The target is a probable 3-hydroxybutyryl-CoA dehydrogenase from Bacteroidota.

Target sequence: MDFKNITIAGSGVLGYQIAFQTAFHGYHVTVYDINDDVLKKAAAKFDILAQAFEKDLHASKEQLASTFDRLSYSSDLAAAVANADLLIEAVPENPAIKIGFYQELAKVAPEKTIFATNSSTLLPSQFAQETGRPEKFLALHLPMKSGSTYSRNYGHRYR

Starting nanobody, numbered sequentially along the chain: QVQLQESGGGLVQPGGSLRLSCAASGFIGGIEIMGWFRQAPGKEREFVAASRWYSGSTNYADSVKGRFTISTDNAKNTVYLQMNSLNSGDTAVYYCAAARIFKRVGGPDDIEFYWGQGTQVTVSS

Predicted structure:
């Protein structure tokens, strides 16, 4: 599976960091959350992350400009996932919230879309039925400190 | 809310130089473009120069190419306009502008413009 279009659901602390790092590594990213105000707050934090990437990873201004070009937003779930190859779920660590999210996601996500949760405390099996595609549902644990690379830790687990 | 504060305007003789500064403060996240517009008395506000915040790529109005240079200092959230070889046609109020672009999937982009209060530049003999 060759991923090009990735949707990050949830733009809280981990969500916006995952979104920026994913876009930095060349993927087209759509950030989904419940309304535009939440999304605009997340978008504002990308300036802070860009400065950290420039300082800590020596990212060039051209790399950072390309990163911003790959970021898009939607508060409409169906639109956010319409072309998604992968959805990474980073909504609050609450079983009821996650179950409700997956139930709505299953109604609108394309059949091709693979779902991944970034939960460190909840097992994927707790939500598998609600996804409607348990064979395309997995857990990821993405490092958010010091700029550790996404592919180093997670690329092999999917396959 | 983005707040833009211009400085550096004044009175200058033809052929002279001025450097305008624009400091951005408040919630500046998502600002992708900063630039300068000007408005002479009785005329429409017109584009002068713009710079993309991170890439530094620039665009200029034909009337100022070769004479004006836009630059940025991201650490100070400041954009500058170096104006050389000034002539009477450059007399205007100069406005700093910023554009925040919120790109949507499945809908139109949301582009928000922010303006400074302006600084007067007067070129007279």
């Amino acid at each position: 599976m060759d991923f090009k279009n990735i949707t990050i659901a949830g733009s809280g602390v981990l969500g916006y960091q995952i979104a920026f790092q994913t876009a930095f590594h060349g993927y087209h990213v759509t950030v989904y959350d419940i309304n535009d105000d939440v999304l605009k707050k997340a978008a504002a934090k990308f300036d802070i992350l860009a400065q950290a990437f420039e300082k800590d990873l020596h990212a060039s201004k051209e790399q950072l400009a390309s990163t911003f070009d790959r970021l898009s937003y939607s508060s409409d779930l169906a639109a956010a996932v319409a072309n998604a190859d992968l959805l990474i779920e980073a909504v609050p660590e609450n079983p009821a919230i996650k179950i409700g999210f997956y139930q709505e996601l299953a109604k609108v996500a394309p059949e091709k879309t693979i779902f991944a949760t970034n939960s460190s405390t909840l097992l994927p099996s707790q939500f598998a039925q609600e996804t409607g595609r348990p064979e395309k549902f997995l857990a990821l644990h993405l490092p958010m400190k010091s700029g550790s690379t996404y592919s180093r830790n997670y690329g092999h687990r999917y396959r | 809310q983005v707040q833009l504060q211009e400085s550096g305007g004044g009175l200058v003789q033809p052929g002279g130089s001025l450097r305008l500064s624009c400091a951005a403060s408040g919630f500046i996240g998502g600002i992708e473009i900063m630039g300068w517009f000007r408005q002479a008395p009785g005329k429409e506000r017109e584009f002068v120069a713009a710079s993309r915040w991170y890439s530094g790529s620039t665009n200029y109005a034909d009337s100022v190419k070769g004479r004006f240079t836009i630059s940025t200092d991201n650490a100070k959230n400041t954009v500058y306009l170096q104006m050389n070889s000034l002539n009477s046609g450059d007399t205007a109020v100069y406005y700093c502008a910023a554009a925040r672009i919120f790109k949507r999937v499945g809908g139109p982009d949301d582009i928000e413009f922010y303006w400074g209060q302006g600084t007067q530049v007067t070129v007279s003999s």

All structures and binding outcomes here are predicted in silico, not measured.

Benchmarked against the starting design, the Tyr54Arg and Ser55Asn mutant ranks about equally for predicted binding. In CDR2, Tyr54 lies against the target's Leu64 and Phe68. Arginine keeps Phe68 and trades Leu64 for a salt bridge to Asp47, plausibly an even exchange. Asn55 loses serine's faint contact with target Ala65.

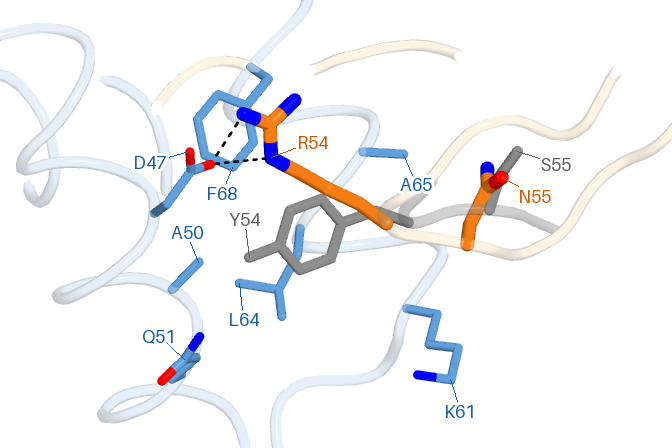
Tyr54Arg and Ser55Asn near target Asp47, Leu64, Ala65 and Phe68, with old side chains gray, new ones orange and target residues blue. These views use one predicted model apiece and draw its polar contacts as dashes; the text counts only contacts that most of the models share.

What is modeled next is Phe27Tyr with Tyr54Thr, and it appears to leave binding unaffected. CDR1 residue 27 moves from the target's Ala44 to Asp47, Ala50, Gln51, Leu64 and Phe68, while Thr54 only grazes Asp69. One ring may be compensating for the other by covering Leu64 and Phe68.

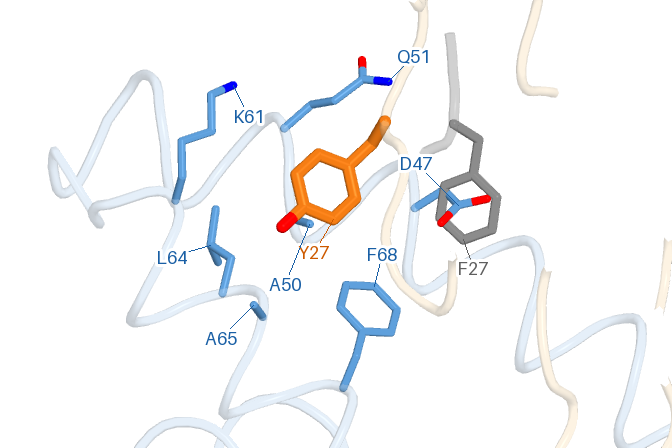
Phe27Tyr near target Asp47, Ala50, Gln51, Leu64 and Phe68, with the old binder overlaid on the new pose.

It would seem that Lys103Tyr leaves predicted affinity far lower. In CDR3, Lys103 hydrogen-bonds to the backbone of the target's Phe68 and Asp69 and pairs its own backbone with Tyr73. The mutant cannot be placed reliably, suggesting that a rigid, neutral ring is no substitute for a flexible, positive donor here.

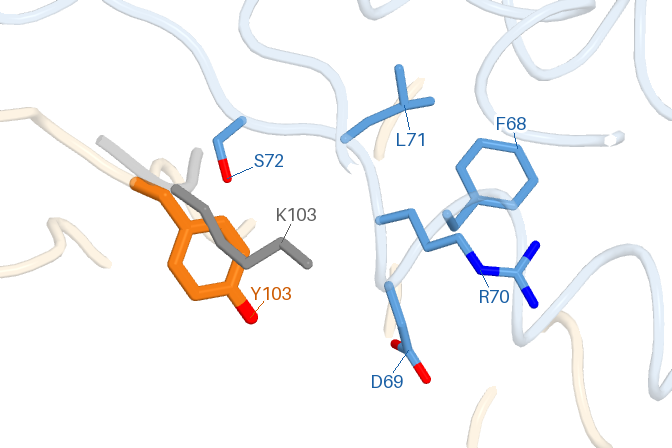
Lys103Tyr overlaid on the earlier pose, beside target Phe68, Asp69 and Ser72.

Predicted binding under Tyr54Ile is preserved. Isoleucine rests on the target's Ala65 instead of Leu64 and Phe68, so this position appears not to need an aromatic ring.

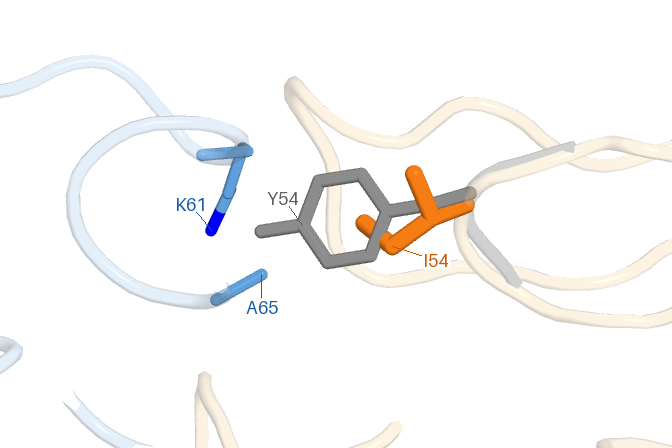
Tyr54Ile near target Lys61 and Ala65, with the old binder overlaid on the new pose.

The Ser55Gly and Lys103Arg mutant behaves in the model as a binder equivalent to the incumbent, still the starting design. Arg103 keeps the bonds to the target's Phe68 and Tyr73, exchanges the Asp69 backbone bond for a salt bridge, and leans on Ser72. Like the serine it replaces, Gly55 hardly engages the target.

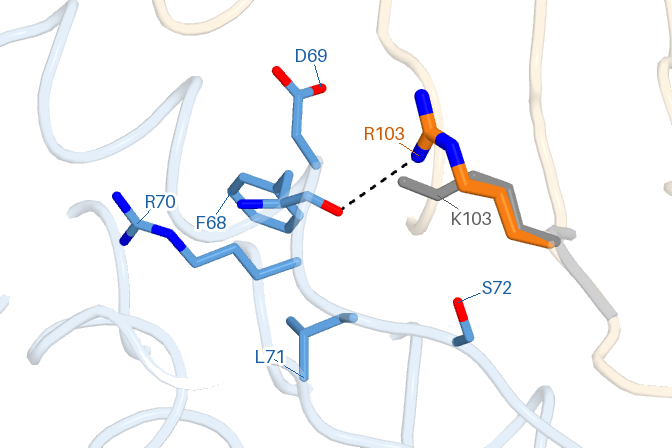
Lys103Arg beside target Phe68, Asp69 and Ser72.

Judged against the incumbent, the Gly29Phe mutant's predicted hold on the target is firmer. Glycine only skims the target's Ala44 and Asp47, whereas the new CDR1 ring lies across Ala50, Gln51, Glu54, Leu64 and Phe68. Burying this partly hydrophobic helical surface probably explains the gain. The binder's Tyr54 also reaches target Lys61. This mutant becomes the incumbent.

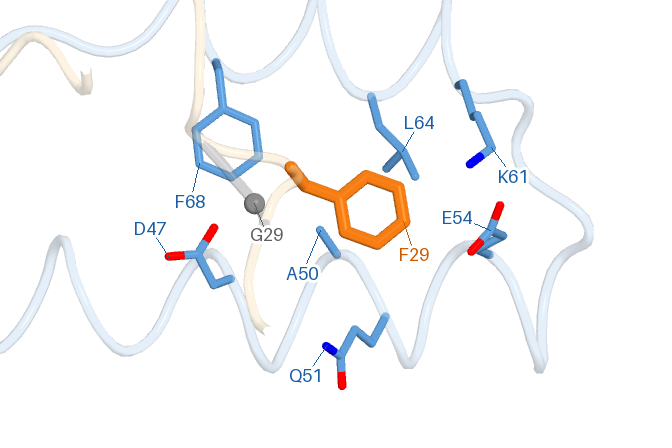
Gly29Phe among target Ala50, Gln51, Glu54, Leu64 and Phe68, with the old binder overlaid on the new pose.

Set beside the incumbent, Gly30Arg with Arg104Gly ranks lower for predicted binding. Arg30 replaces a backbone hydrogen bond to the target's Asp47 with a salt bridge and contacts Ala43 and Phe68. Gly104 forfeits the salt bridge to Asp36, and the binder's Tyr54 and Phe102 lose target Lys61 and Leu39 respectively. Either edit could be responsible.

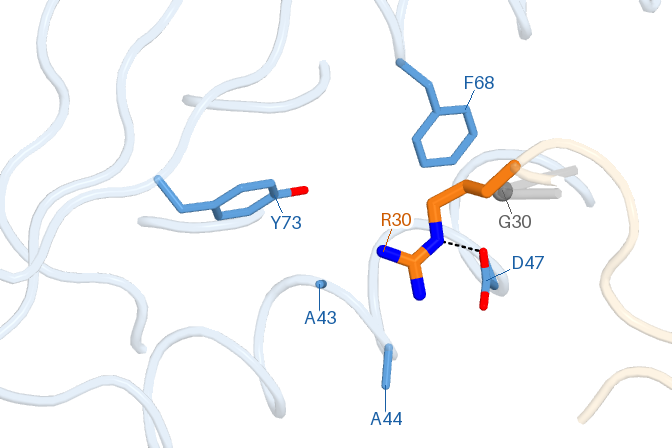
Gly30Arg near target Ala43, Asp47 and Phe68.

Modeled together, Arg104Tyr and Gly106Ile appear to impair binding. Tyr104 lies against the target's Asp36 and Tyr73, and Ile106 against Asp76 and Ala79. The Asp36 salt bridge goes, as do backbone bonds from the binder's Gly30 to Asp47 and Val105 to Ser74. Added packing seemingly cannot repay these polar losses.

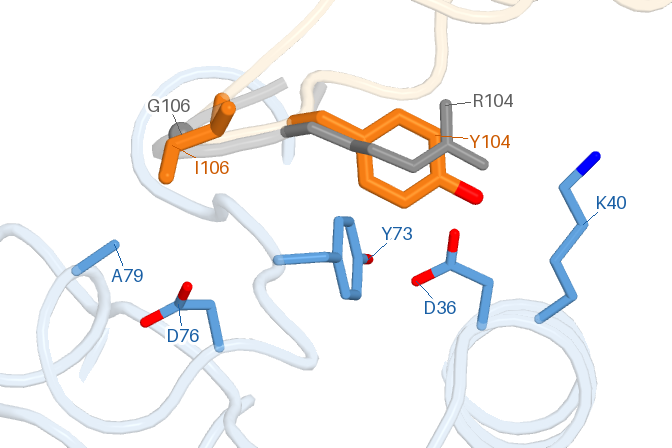
Arg104Tyr and Gly106Ile near target Asp36, Tyr73, Asp76 and Ala79.

Phe27Tyr alone would seem to leave predicted affinity where it was. Both rings now sit on the target's Asp47 and Gln51, and tyrosine's added contact with Ile48 brings no evident benefit.

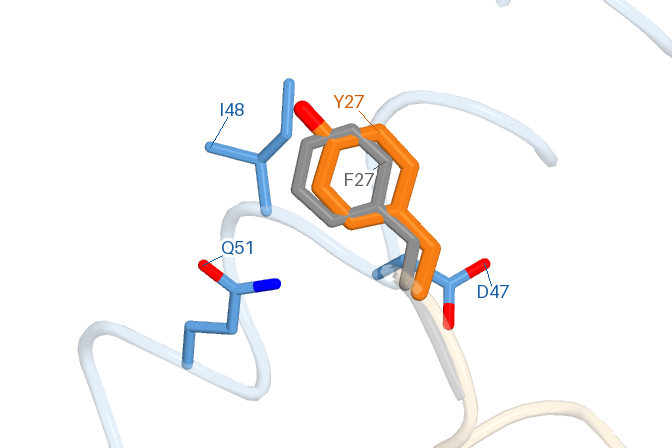
Phe27Tyr beside target Asp47, Ile48 and Gln51.

Under Ile31Val and Arg100Lys, predicted binding is improved. Neither side chain at CDR1 position 31 holds a steady contact, and lysine at CDR3 position 100 keeps arginine's salt bridge to the target's Asp47. The binder's Lys103 gains a hydrogen bond to the Phe68 backbone, but the edited residues' own contacts do not explain the result. Both edits are carried forward.

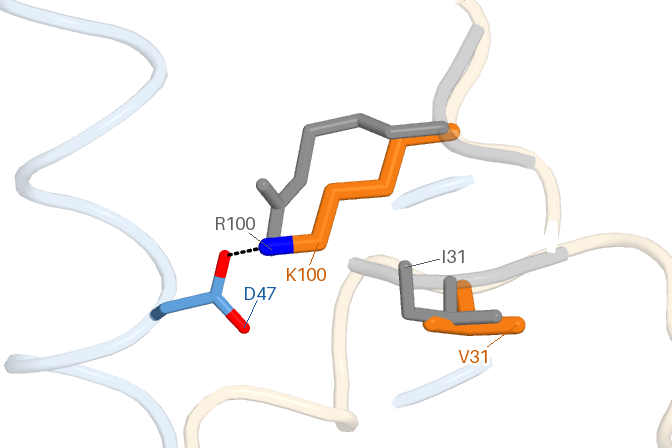
Arg100Lys and Ile31Val, shown with target Asp47.

The Lys103Arg and Ile111Leu mutant behaves as an improved binder in the model. Arg103 keeps the salt bridge to the target's Asp69 and the bonds to Phe68 and Tyr73, giving up the Asp69 backbone bond while adding contact with Ser72. Residue 111 stays off the target, and the binder's Phe29 gains target Lys61. Since Lys103Arg brought no gain alongside Ser55Gly, the credit is uncertain. Both edits join the incumbent.

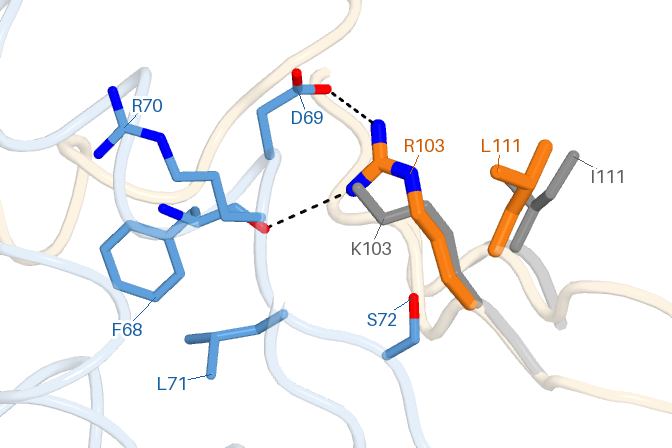
Lys103Arg and Ile111Leu, shown with target Phe68, Asp69 and Ser72.

With Tyr54Phe and Phe102Trp, the predicted hold is neither firmer nor looser than the incumbent's. Phe54 extends from the target's Ala65 to Lys61 and Glu62. In CDR3, Trp102 keeps Leu39, Lys40 and Tyr73 but swaps Ala43 for Asp36. The edits may each be neutral or may cancel.

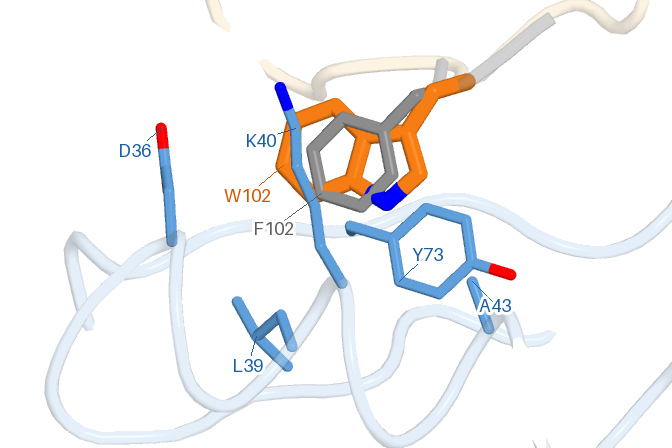
Phe102Trp among target Asp36, Leu39, Lys40, Ala43 and Tyr73.

Benchmarked against the incumbent, Glu32Tyr with Tyr54Phe ranks higher for predicted binding. In CDR1, Glu32 places a negative charge near the target's Asp69, which neutral tyrosine merely brushes. The binder's Arg52 now forms a salt bridge with Asp69, and Arg103 packs against it too. Phe54 again covers target Lys61, Glu62 and Ala65. Relief of repulsion is a plausible cause, though Glu32Tyr is not tested alone. Both edits are kept.

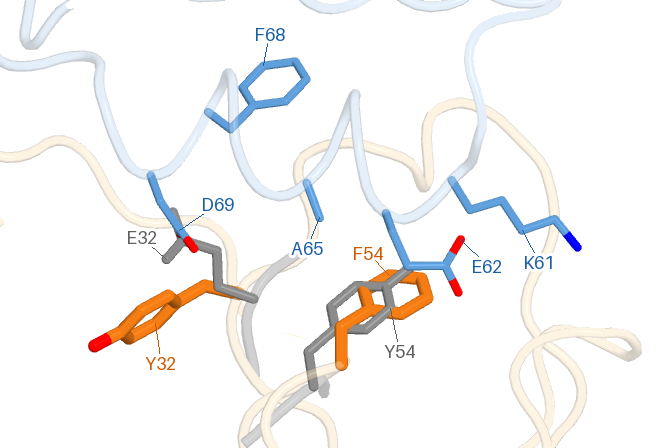
Tyr54Phe and Glu32Tyr near target Lys61, Glu62, Ala65 and Asp69.

The model of Phe27Ile with Phe102Trp appears to impair binding severely. Ile27 loses the ring's contacts with the target's Asp47 and Gln51, and Trp102 loses Ala43. The pose shifts, taking the binder's Phe29 off Ala50, Gln51 and Glu54. New contacts from the binder's Ile28, Val31 and Tyr32 apparently fail to compensate.

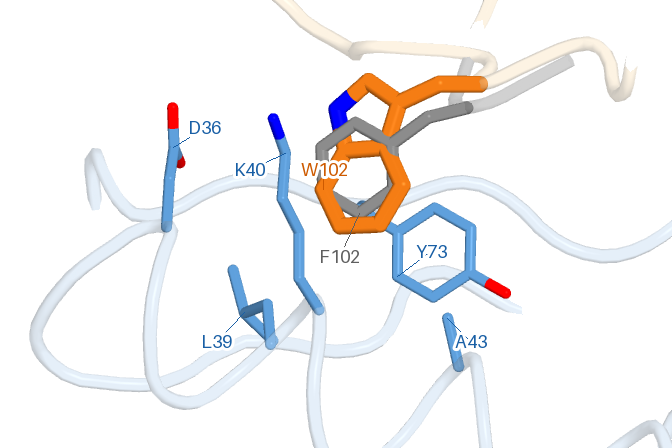
Phe102Trp near target Leu39, Lys40, Ala43 and Tyr73.

It would seem that Gly30Trp leaves predicted affinity lower. Glycine lightly touches the target's Asp47 and Phe68, while tryptophan reaches Glu54 and Lys61. The binder's Ile28 and Val31 gain contacts, but Phe29 loses target Ala50, Gln51 and Glu54, suggesting that bulk here displaces a better-placed neighbor.

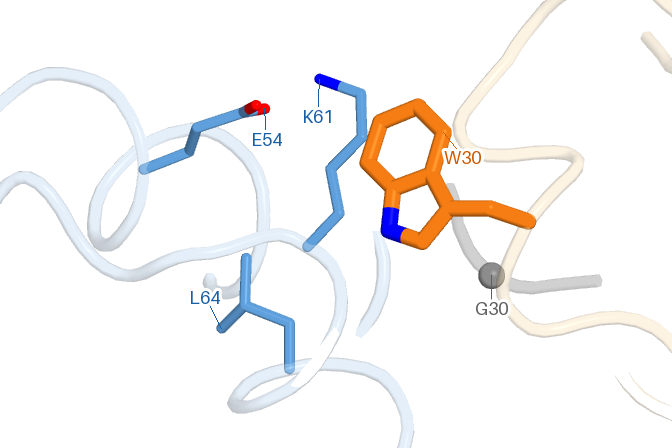
Gly30Trp near target Glu54, Lys61 and Leu64, with the old binder overlaid on the new pose.

Predicted binding under Phe27Ile and Val105Ala is greatly impaired. In CDR3, Ala105 retains the backbone bond to the target's Tyr73 but loses valine's packing against Thr30 and Ala79. Ile27 again makes no lasting contact, and the binder's Phe29 again leaves Ala50, Gln51 and Glu54. The repeat suggests that a ring at 27 helps position CDR1.

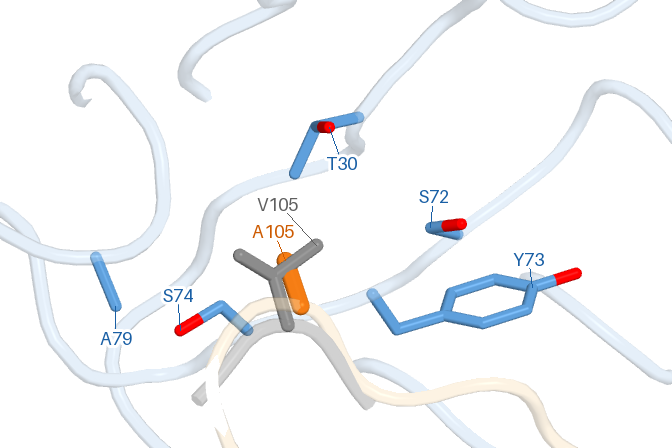
Val105Ala near target Thr30, Tyr73 and Ala79.

The Ser57Asn and Phe102Trp mutant behaves as a badly compromised binder in the model. CDR2 residue 57 has no stable contact either way, and Trp102 keeps the target's Leu39, Lys40, Ala43 and Tyr73. Yet the pose shifts: the binder's Phe27 and Phe29 lose Gln51, Phe29 also loses Ala50, and Ile28 moves in. Contacts at the edited sites do not account for this.

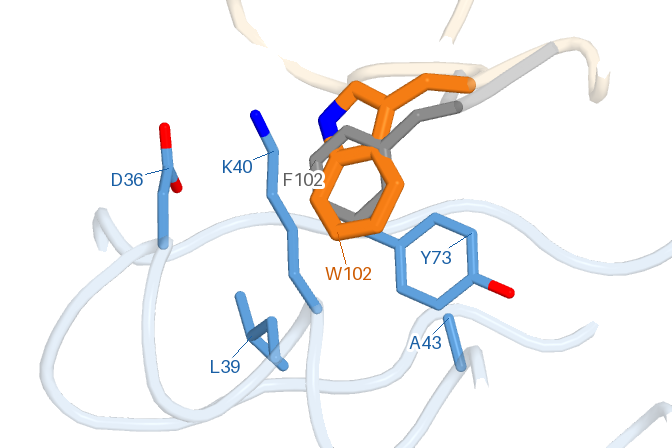
Phe102Trp among target Leu39, Lys40, Ala43 and Tyr73.

Judged against the incumbent, the Phe102Trp and Val105Ala mutant's predicted hold is looser. Trp102 loses the target's Ala43, and Ala105 loses Thr30 and Ala79, although the binder's Phe29 gains Phe68. Poorer CDR3 packing is the likely cost, but it cannot be divided between the edits.

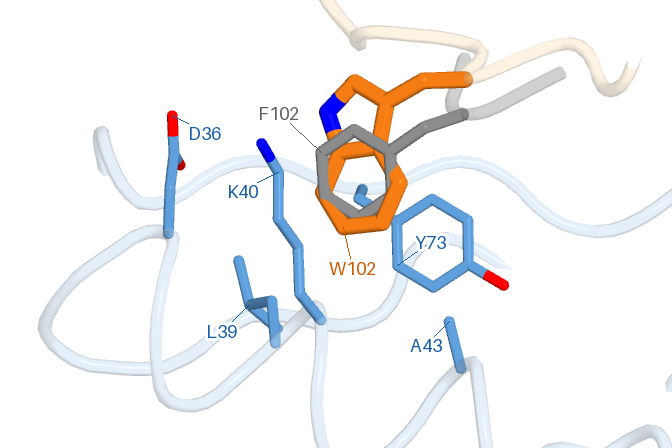
Phe102Trp near target Leu39, Lys40, Ala43 and Tyr73.

The best design carries Gly29Phe, Ile31Val, Glu32Tyr, Tyr54Phe, Arg100Lys, Lys103Arg and Ile111Leu. It is predicted to bind far better than the start, with a confidently modeled interface.

Its sequence: QVQLQESGGGLVQPGGSLRLSCAASGFIFGVYIMGWFRQAPGKEREFVAASRWFSGSTNYADSVKGRFTISTDNAKNTVYLQMNSLNSGDTAVYYCAAAKIFRRVGGPDDLEFYWGQGTQVTVSS

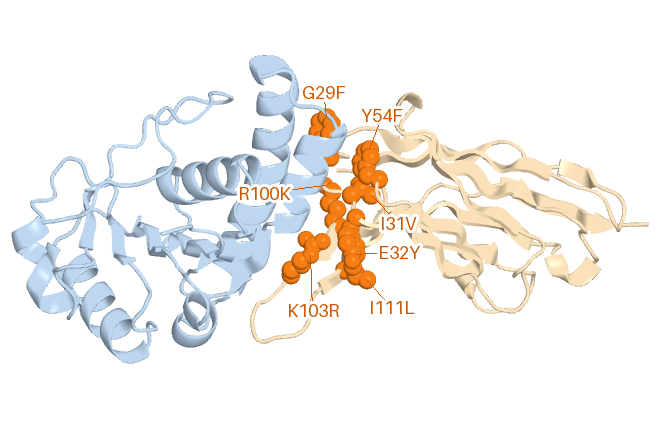
The final complex, with the target pale blue, the binder pale orange and side chains that differ from the start as orange spheres.

Against this target, the predictions favor aromatic CDR1 residues on the helical face: phenylalanine at 29 over the target's Ala50, Gln51, Glu54, Lys61 and Leu64, and phenylalanine or tyrosine at 27 over Asp47 and Gln51. They also favor positive binder residues facing the target's aspartates: Lys100 at Asp47, Arg104 at Asp36, and Arg52 with arginine or lysine at 103 at Asp69. The binder's Asp110 complements target Lys40.

In CDR3, the favored arrangement has Phe102 against the target's Leu39, Lys40, Ala43 and Tyr73, Val105 against Thr30 and Ala79, and the backbones of 103 and 105 bonded to the Tyr73 strand. Binder position 54 tolerates varied side chains, and framework residues Asn74, Ala75 and Asn77 add hydrogen bonds to target Lys61.

The clearest things to avoid are tyrosine at binder position 103 and tryptophan at 30. On the weaker evidence of paired edits, the predictions also disfavor an acid at 32, isoleucine at 27, arginine at 30, tryptophan at 102, alanine at 105 and losing Arg104.